# Design review: an antibody against a four-helix bundle protein from Acidobacteriota

The most distinctive residue at this site is an aspartate: of the target residues the antibody touches, it is the only one in a loop, while the rest lie on helices. Around it the surface is crowded with charge, both acidic and basic, broken by a few small or greasy side chains. The binder is an antibody Fv, a heavy and a light chain. Nothing here was measured: structures and binding outcomes alike were computed by a structure prediction model, and are best read as reasonable guesses.

Target, a four-helix bundle protein: MSIESEQLKERTMRFGLDVLCLIDTFPRTIAGDLVSRQIAKSATSVAANYRATCVARSRAEFIAKLGLVFEEADESEFWLDVAHRKPFGDRTEVKRIHLEARELRAIFGRSLGTARANAKRPRSVTNNQITK

Starting binder, heavy chain then light chain: VH: DVQLQESGPSLVKPSQTLSLTCSVTGDSIKGKIWSWIRKFPGNRLEYMGYVLSPTRVHYNPSLKSRISITRDTSKNQYYLDLNSVTTEDTATYYCANGGLKYWGQGTLVTVSA VL: DIVLTQSPATLSVTPGNSVSLSCRASQSIEDFLHWYQQKSHESPRLLIKYVTQSLSGIPSRFSGSGSGTDFTLSINSVETEDFGMYFCQQSFDPSRTFGGGTKLEIK

Predicted structure:
């Protein structure tokens, strides 16, 4: 487990928790309840699926799980943008967390692109670098 | 309408902890941001920080090592604790909601020996 | 931290005249700028939120303008009840800092 993956696990957990705190500031209306439910699901799924990505048992499983992380980050950005434009909730917290969703989406988009590029390369046979 | 009222000591000795309570009526404090602000004798306002939940607070960086803002939803109150005060912490302290529309009356706290 | 610089520090005006109070941010804060009035022995009063949105009960002689880094509070035909301190405040980030204030006083 790399230091970078542990830091990103913590960052995605914090993102999910920040969203759960944020939606407490949303109005108890049909629209507010809808947006609250949607971003609670997508934001906590970013954290859960990234955790699953870190323990993937194959390259194919890793790419599949990372794809889900990207999709949930993208959906989170969408719903936070809805909350920004309506507007809902504490506007400062919505903006802060919306920017974080955008940054996480970008991180996972790049990671997914790299992982897919690596999956198109033939697996290297073990060469002399590993021997003694 | 939401009403806020500060309570606590008006005189605190240097090096002690300043502790204030904000009592909120007319709305539940759960799920909302609640702020502390202070006004120094020179008419300068300082946003001290806020609490949203036990895990979501923000503190002014100039106060970060000394400040704690907490809440008790069962009493519908939130609190300010400011450690290791000096005479420079003499100010009028206000509680306010997240949008700074509803303010308490303010309480003058003097820090002197 | 985002710094808000208010100018002038003191503005002397004869009642009936109009004034403009300036607030400048150290970086863009979009429309996350709010204006407060504080009279002696009173709590601050929110006048205008998000640059232009007047609160209910605020006299129409108060208006806000600007965007990004430069913001103005205008008071048309100042009345004697308007004298006091005026503060801008940003909510663009969690620090939610205030400007240093402008004292509006009778000339």
């Amino acid at each position: 487990m790399s230091i970078e993956s542990e830091q990103l696990k913590e960052r995605t957990m914090r993102f999910g928790l920040d969203v759960l705190c944020l939606i407490d500031t949303f109005p108890r209306t049909i629209a507010g309840d809808l947006v609250s439910r949607q971003i609670a699901k997508s934001a906590t799924s970013v954290a859960a699926n990234y955790r699953a990505t870190c323990v993937a048992r194959s390259r194919a499983e890793f790419i599949a799980k990372l794809g889900l992380v990207f999709e949930e980050a993208d959906e989170s950005e969408f719903w936070l943008d809805v909350a920004h434009r309506k507007p809902f909730g504490d506007r400062t917290e919505v903006k802060r967390i919306h920017l974080e969703a955008r940054e996480l989406r970008a991180i996972f988009g790049r990671s997914l692109g790299t992982a897919r590029a690596n999956a198109k390369r033939p697996r290297s046979v073990t060469n002399n670098q590993i021997t003694k | 309408d939401v009403q806020l009222q500060e309570s606590g000591p008006s005189l605190v000795k240097p090096s002690q902890t300043l502790s204030l309570t904000c009592s909120v009526t007319g709305d539940s404090i759960k799920g909302k941001i609640w702020s502390w602000i202070r006004k120094f004798p020179g008419n300068r306002l300082e946003y001290m920080g806020y609490v949203l939940s036990p895990t979501r607070v923000h503190y002014n960086p100039s106060l970060k090592s000394r400040i704690s803002i907490t809440r008790d939803t069962s009493k519908n109150q939130y609190y300010l604790d400011l450690n290791s005060v000096t005479t420079e912490d003499t100010a009028t302290y206000y509680c306010a909601n997240g949008g700074l529309k509803y303010w308490g009356q303010g309480t003058l706290v003097t820090v002197s020996a | 931290d985002i710094v808000l610089t208010q100018s002038p520090a003191t503005l002397s005006v004869t009642p009936g005249n109009s004034v403009s109070l300036s607030c400048r941010a150290s970086q863009s804060i979009e429309d996350f700028l709010h204006w407060y009035q504080q009279k002696s022995h009173e709590s601050p009063r929110l006048l205008i939120k998000y640059v232009t949105q007047s609160l209910s009960g605020i006299p129409s002689r108060f208006s806000g303008s600007g965007s990004g880094t430069d913001f103005t509070l205008s008071i048309n035909s100042v009345e004697t009840e308007d004298f006091g301190m005026y503060f801008c405040q940003q909510s663009f980030d969690p620090s939610r800092t205030f400007g240093g204030g402008t004292k509006l006083e009778i000339k």

Residues are numbered sequentially along each chain shown, not by an antibody scheme.

That loop aspartate is D90 of the target. Beside it, on a helix, come the target's R91, T92, E93, K95, R96 and I97. A second helical patch supplies R14, L17, D18, C21, L22, D24 and T25. In the starting model the heavy chain lay over C21, T25, D90 and E93, while the light chain covered R91, T92, K95 and R96 and also reached D90.

## Variant 1: heavy-chain R56Q/light-chain S91N

The heavy-chain R56Q/light-chain S91N form of the binder was predicted to grip the target less tightly than the starting design, which remained the incumbent. Heavy-chain R56, in CDR-H2, had rested against the target's C21 and formed a salt bridge with its E93, though it also sat near the like-charged R96. Light-chain S91, in CDR-L3, had made a backbone hydrogen bond to the target's T92. Neither replacement was placed reliably by the model. Glutamine carries no charge, so it could not renew the salt bridge, but with two swaps made together the loss cannot be assigned to either.

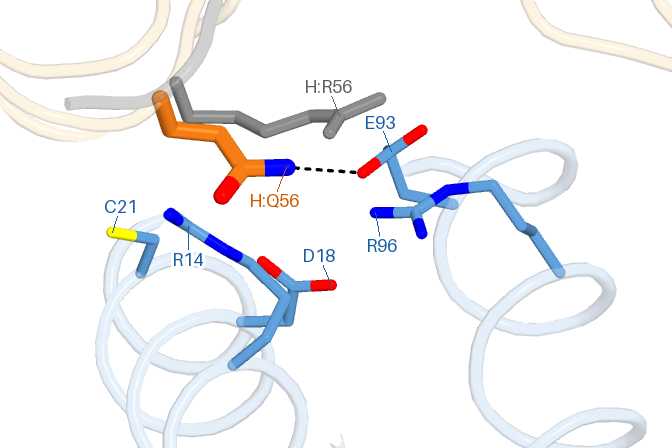
Heavy-chain R56Q in close-up, with the old side chain in gray, the new one in orange and target residues R14, D18, C21, E93 and R96 in blue. Dashes in these pictures mark polar contacts in a single prediction; the text follows the consensus of the predictions, so the two can differ.

## Variant 2: light-chain F32Q

Assessed with light-chain F32Q, the binder was predicted to underperform the incumbent by a wide margin, and the swap was dropped. F32 sits in CDR-L1, where its ring had lain against the target's R91 and K95. The model offered no dependable position for the glutamine. Glutamine is polar and has no aromatic ring, and the loss of that flat, greasy surface beside two basic residues probably accounts for much of the drop.

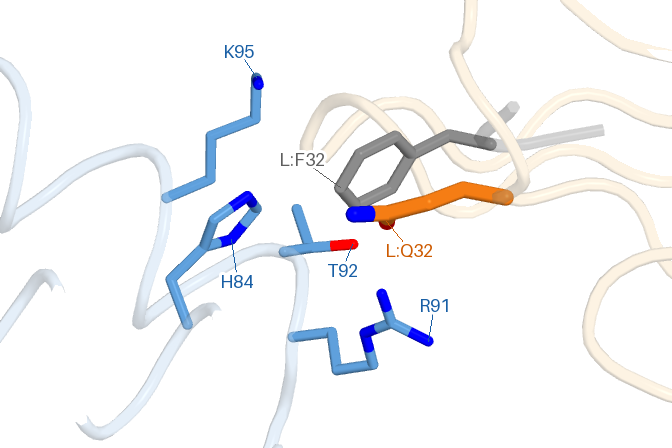
Light-chain F32Q in close-up, with target residues H84, R91, T92 and K95.

## Variant 3: heavy-chain I33V

Summary for heavy-chain I33V: a predicted improvement in binding, so this variant became the incumbent. Position 33 lies in CDR-H1, and both the old isoleucine and the new valine sat against the target's D90. The listed difference was at a neighbor, heavy-chain L52, which now also touched the target's E93. Valine is slightly smaller than isoleucine, which may have let the surrounding loops settle a little differently, but the contacts do not prove it.

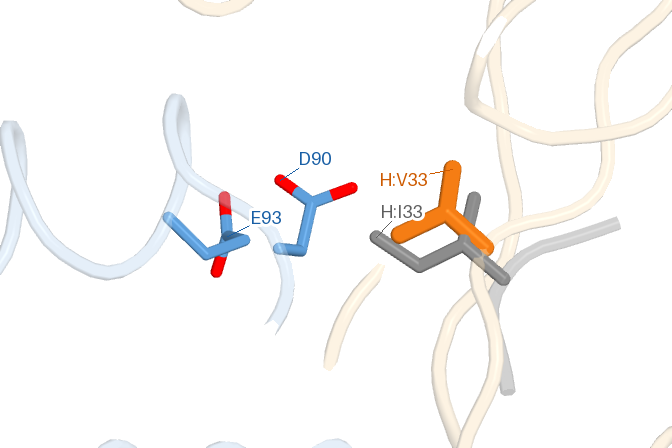
Heavy-chain I33V in close-up, with target residues D90 and E93.

## Variant 4: light-chain F32W

Of the two, the incumbent and the light-chain F32W variant, the better predicted binder of the target was the incumbent, and by a large margin. Before the swap, F32 rested on the target's R91. The tryptophan could not be positioned with any certainty. It is aromatic too, so a ring alone was evidently not enough here; its greater bulk is the likeliest problem. Phenylalanine therefore stayed.

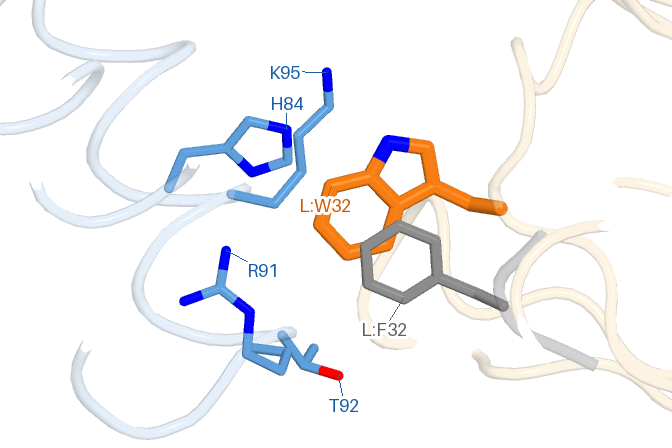
Light-chain F32W in close-up, with target residues H84, R91, T92 and K95.

## Variant 5: light-chain R96T

For the light-chain R96T variant, the interface with the target was predicted to bind far worse, and the incumbent was kept. The binder's own R96, in CDR-L3 and not to be confused with the target's R96, had formed a salt bridge with the target's D90 and lain against its T92. The model gave no trustworthy placement for the threonine. Threonine is short and uncharged, so it could not answer the acid at D90, a plausible reason for the loss.

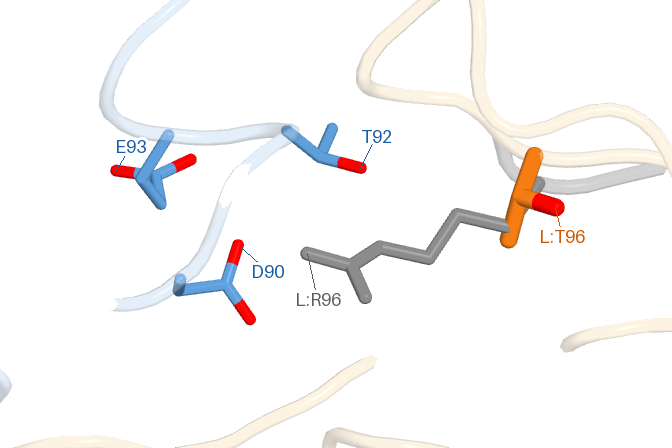
Light-chain R96T in close-up, the variant laid onto the earlier design's pose, with target residues D90, T92 and E93.

## Variant 6: heavy-chain V33Y

The heavy-chain V33Y form of the binder was predicted to grip the target much less tightly, so valine stayed in the incumbent. This was the CDR-H1 position just changed from isoleucine, where V33 sat against the target's D90. The tyrosine's position was too uncertain to read any contact from it. Tyrosine is far larger than either aliphatic residue tried there, and its size was probably more than this spot could take.

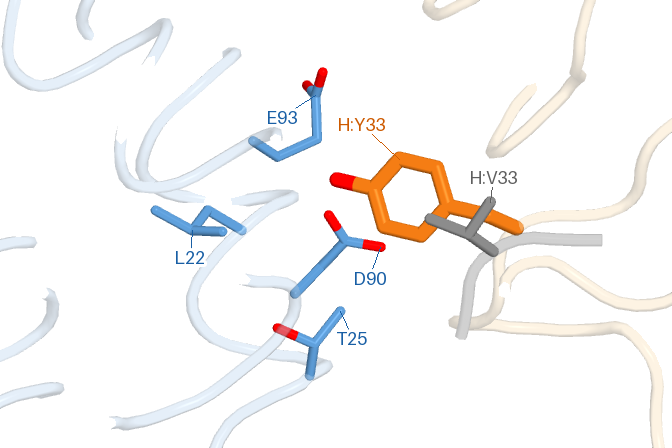
Heavy-chain V33Y in close-up, with target residues L22, T25, D90 and E93.

## Variant 7: light-chain S91Y

Assessed with light-chain S91Y, the binder was predicted to underperform the incumbent heavily, and the serine was retained. S91 contributed through its backbone, which hydrogen-bonded to the target's T92, so its side chain was not the source of that bond. With tyrosine in place, the model no longer gave a reliable arrangement here. A large ring where a very small side chain had been may simply have crowded the interface.

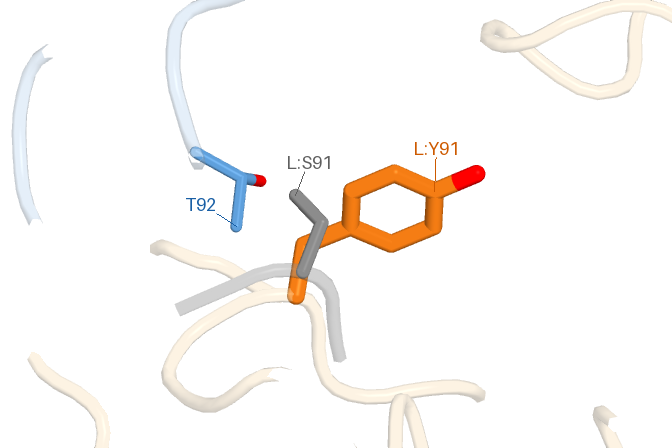
Light-chain S91Y in close-up, the variant laid onto the earlier design's pose, with target residue T92.

## Variant 8: light-chain D31Q

Summary for light-chain D31Q: a severe predicted setback for binding, and the aspartate stayed. D31, in CDR-L1, had formed a salt bridge with the target's R91 in the starting model, but in the incumbent of this stage it made only marginal contact with that arginine. The glutamine had no well-defined position. Removing a negative charge near a basic residue probably hurt, although so slight a contact does not readily explain so large a drop.

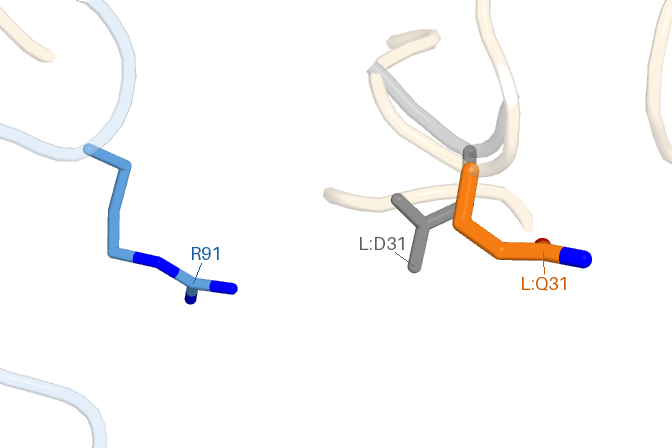
Light-chain D31Q in close-up, with target residue R91.

## Variant 9: heavy-chain R56W

Of the two, the incumbent and the heavy-chain R56W variant, the better predicted binder of the target was the incumbent. R56 had touched the target's C21 and R96 and held a salt bridge with E93, with the like charge of R96 close by. The tryptophan gave up that salt bridge but reached more of the target: D18, C21, L22, E93 and I97. Meanwhile heavy-chain L52 lost its contacts with C21 and E93. The bulky tryptophan may have displaced this neighbor, which would offset its own wider reach. Arginine stayed.

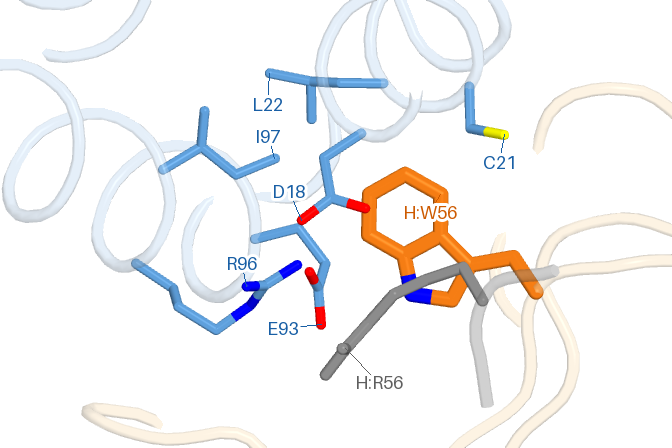
Heavy-chain R56W in close-up, with target residues D18, C21, L22, E93, R96 and I97.

## Variant 10: heavy-chain T55I/R56F

For the heavy-chain T55I/R56F variant, the interface with the target was predicted to bind better, and both swaps were carried into the new incumbent. These neighbors sit in CDR-H2. The backbone at position 55 kept its hydrogen bond to the target's R14, while the new isoleucine side chain added contacts with L17 and C21. F56 gave up arginine's salt bridge with E93 and its contact with R96, and instead touched D18, C21, E93 and I97. Elsewhere, light-chain P94 gained contact with T92, while heavy-chain L52 lost E93. The added nonpolar surface near L17, C21 and I97 probably helped, but the pair was tested together, so the gain cannot be divided between them.

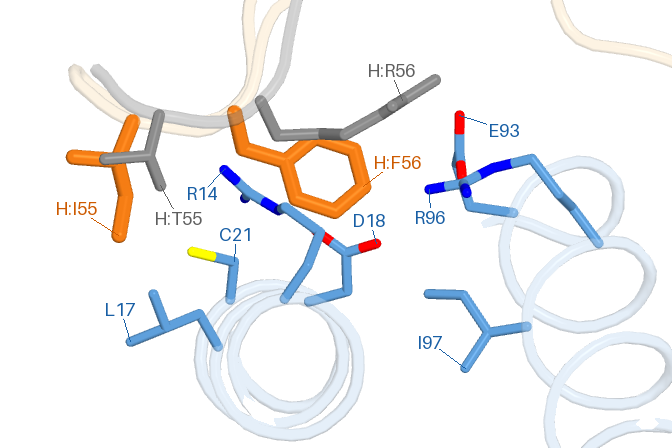
Heavy-chain T55I/R56F in close-up, with target residues R14, L17, D18, C21, E93, R96 and I97.

## Variant 11: light-chain Y50R

The light-chain Y50R form of the binder was predicted to grip the target far less tightly, and the tyrosine was kept. Light-chain Y50, in CDR-L2, had lain against the target's R91. The model could not settle on a position for the arginine. Here the chemistry suggests a simple reason: the swap set a positive charge facing a target residue that is itself positive, where an uncharged aromatic ring had been.

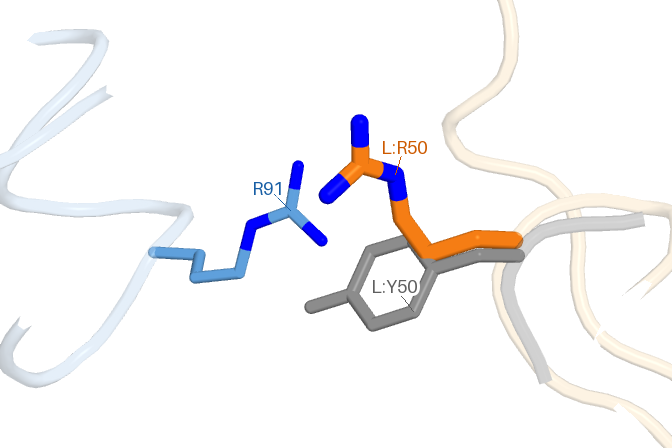
Light-chain Y50R in close-up, the variant laid onto the earlier design's pose, with target residue R91.

## Variant 12: heavy-chain Y50R

Assessed with heavy-chain Y50R, the binder was predicted to fall far short of the incumbent, which stood unchanged. This is the other chain's Y50, in CDR-H2, which had hydrogen-bonded to the target's E93 and rested against it. The arginine was not confidently placed. An arginine near an acid looks reasonable on paper, so charge at E93 does not explain the result. Losing the tyrosine's ring may matter, but the contacts leave the cause open.

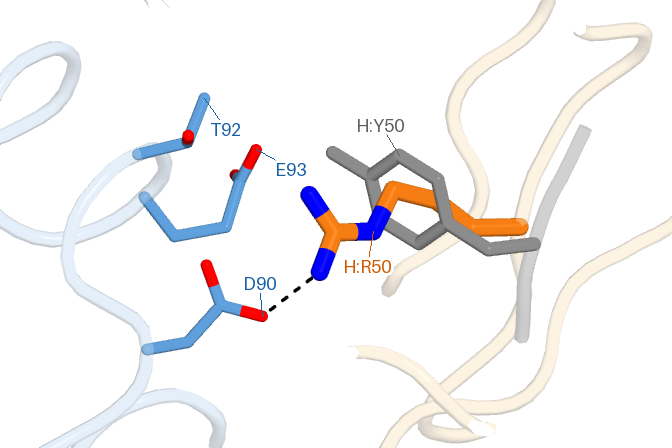
Heavy-chain Y50R in close-up, with target residues D90, T92 and E93.

## Variant 13: light-chain R96K

Summary for light-chain R96K: a neutral change in predicted binding, so the swap was not carried forward. The binder's R96 had paired with the target's D90 and touched T92. The lysine kept the T92 contact, but no salt bridge with D90 was seen in the model. Lysine still brings a positive charge to the neighborhood of that aspartate, which may be why it held level where the uncharged threonine of variant 5 had not.

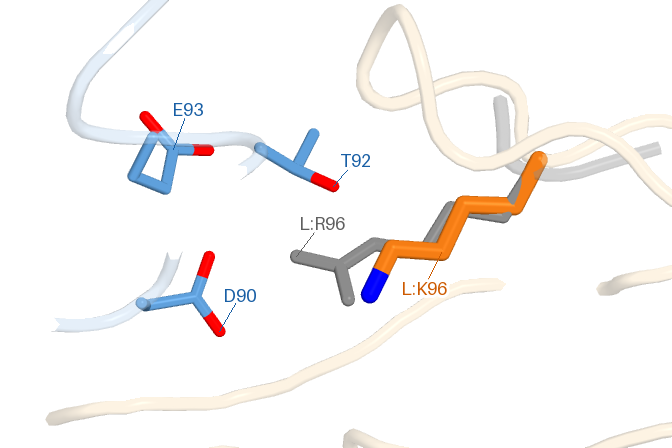
Light-chain R96K in close-up, with target residues D90, T92 and E93.

## Variant 14: heavy-chain V33L

Of the two, the incumbent and the heavy-chain V33L variant, the better predicted binder of the target was the variant, which became the new incumbent. Leucine, like valine before it, sat against the target's D90. The other listed change was across the interface, where light-chain D31 now formed a salt bridge with the target's R91. Leucine offers slightly more nonpolar surface than valine without tyrosine's bulk, which may have suited the spot. How a swap in CDR-H1 would restore a light-chain salt bridge is not evident from the contacts.

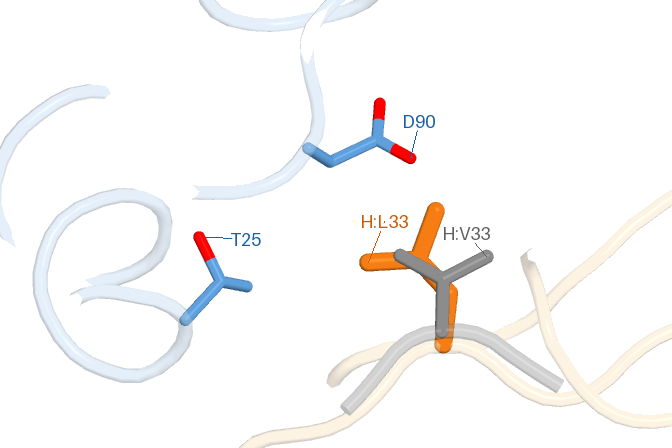
Heavy-chain V33L in close-up, with target residues T25 and D90.

## Variant 15: light-chain S91Y

For the light-chain S91Y variant, now retested on the improved heavy chain, the interface with the target was again predicted to bind far worse, and serine stayed. This time the model did place the tyrosine, and the backbone hydrogen bond to the target's T92 survived. Losing that bond therefore cannot be the explanation. The tyrosine's size remains the likeliest cause, though no listed contact confirms it.

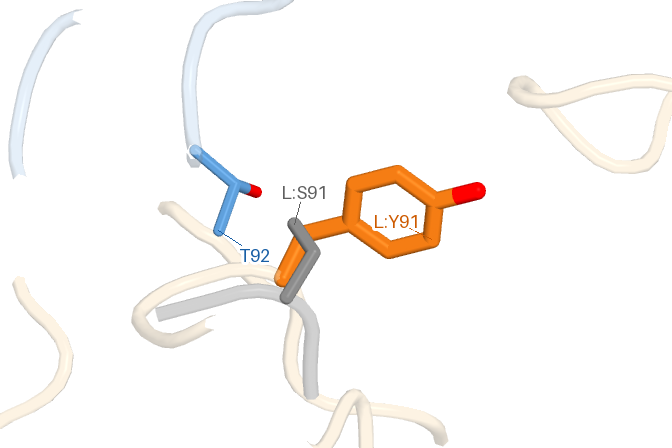
Light-chain S91Y in close-up, with target residue T92.

## Variant 16: heavy-chain F56A

The heavy-chain F56A form of the binder was predicted to grip the target much less tightly, and phenylalanine was retained. F56 had touched the target's D18, C21, E93 and I97; the alanine reached only C21. Light-chain P94 also lost its contact with T92. Alanine's tiny side chain covers far less surface, the probable reason for the drop. With position 55 left as isoleucine, this variant showed that the incumbent depended on the phenylalanine, at least when compared with alanine.

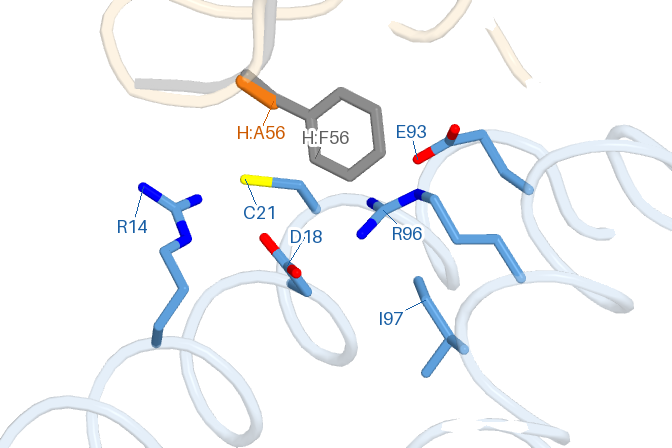
Heavy-chain F56A in close-up, with target residues R14, D18, C21, E93, R96 and I97.

## Variant 17: heavy-chain G31R/L33Q

Assessed with heavy-chain G31R/L33Q, the binder was predicted to underperform the incumbent, which was left unaltered. Both positions are in CDR-H1. G31 had made only glancing contact with the target's D24 and T25; R31 used its side chain to hydrogen-bond to the backbone of D24, but also came close to the like-charged R28. Q33 added a hydrogen bond to D90 while keeping contact with it. The new polar contacts thus brought no predicted benefit. Crowding two positive charges together may have cost something, but the paired swaps hide which one did the harm.

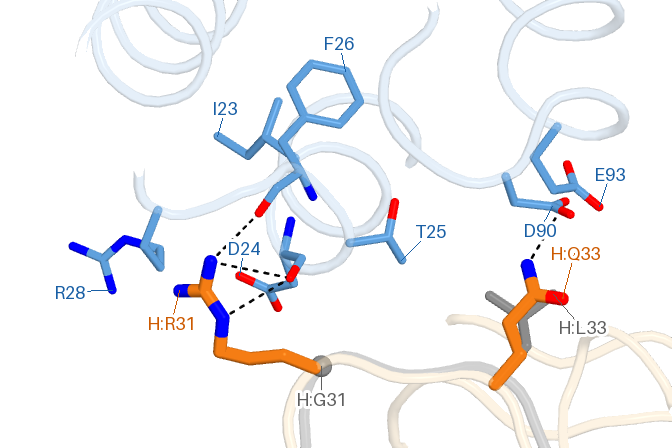
Heavy-chain G31R/L33Q in close-up, with target residues I23, D24, T25, F26, R28, D90 and E93.

## The design that came through

The best design was the incumbent from variant 14. It differed from the start at three heavy-chain positions, I33L, T55I and R56F, with the light chain unchanged, and was predicted to bind far better than the starting design.

Final binder, heavy chain then light chain: VH: DVQLQESGPSLVKPSQTLSLTCSVTGDSIKGKLWSWIRKFPGNRLEYMGYVLSPIFVHYNPSLKSRISITRDTSKNQYYLDLNSVTTEDTATYYCANGGLKYWGQGTLVTVSA VL: DIVLTQSPATLSVTPGNSVSLSCRASQSIEDFLHWYQQKSHESPRLLIKYVTQSLSGIPSRFSGSGSGTDFTLSINSVETEDFGMYFCQQSFDPSRTFGGGTKLEIK

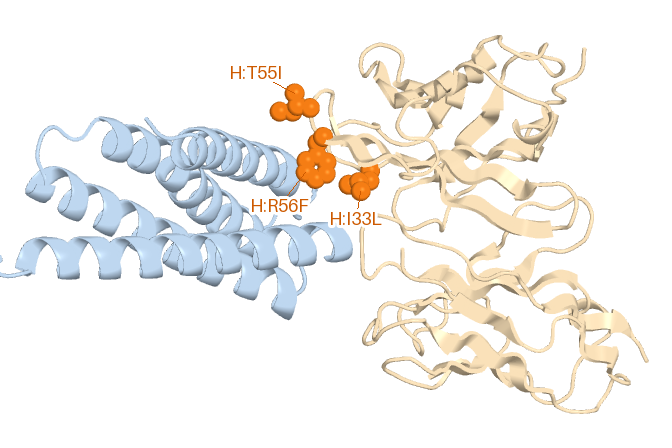
The whole final complex, with the target in pale blue, the binder in pale orange and the side chains that differ from the start as orange spheres.

## What this target wants from a binder

The predictions favored nonpolar heavy-chain side chains over the patch around the target's L17, C21 and I97. Phenylalanine at heavy-chain 56 was strongly preferred to alanine, and tryptophan fell short when tried on an earlier background. Isoleucine at 55 came in alongside that phenylalanine, so its own share is unknown. At heavy-chain 33, against D90, a mid-sized aliphatic residue did best: leucine beat valine, valine beat isoleucine, and tyrosine failed badly. Glutamine there was tried only together with G31R, so the case against it is weaker.

Heavy-chain Y50, beside E93, should be kept; arginine did not replace it. On the light chain, the basic stretch at R91 and K95 favored phenylalanine at 32 and tyrosine at 50, and an acid at 31 facing R91. Glutamine and tryptophan failed at 32, as did arginine at 50 and glutamine at 31. Light-chain 96 wanted a positive charge near D90: arginine and lysine were about level, while threonine was much worse. Light-chain 91 should stay small, since tyrosine failed twice there; asparagine was tried only with another swap and remains unresolved.

The things to avoid, then, are positive charge facing R91, oversized side chains in tight spots, and the assumption that an added hydrogen bond or a longer contact list must mean stronger predicted binding.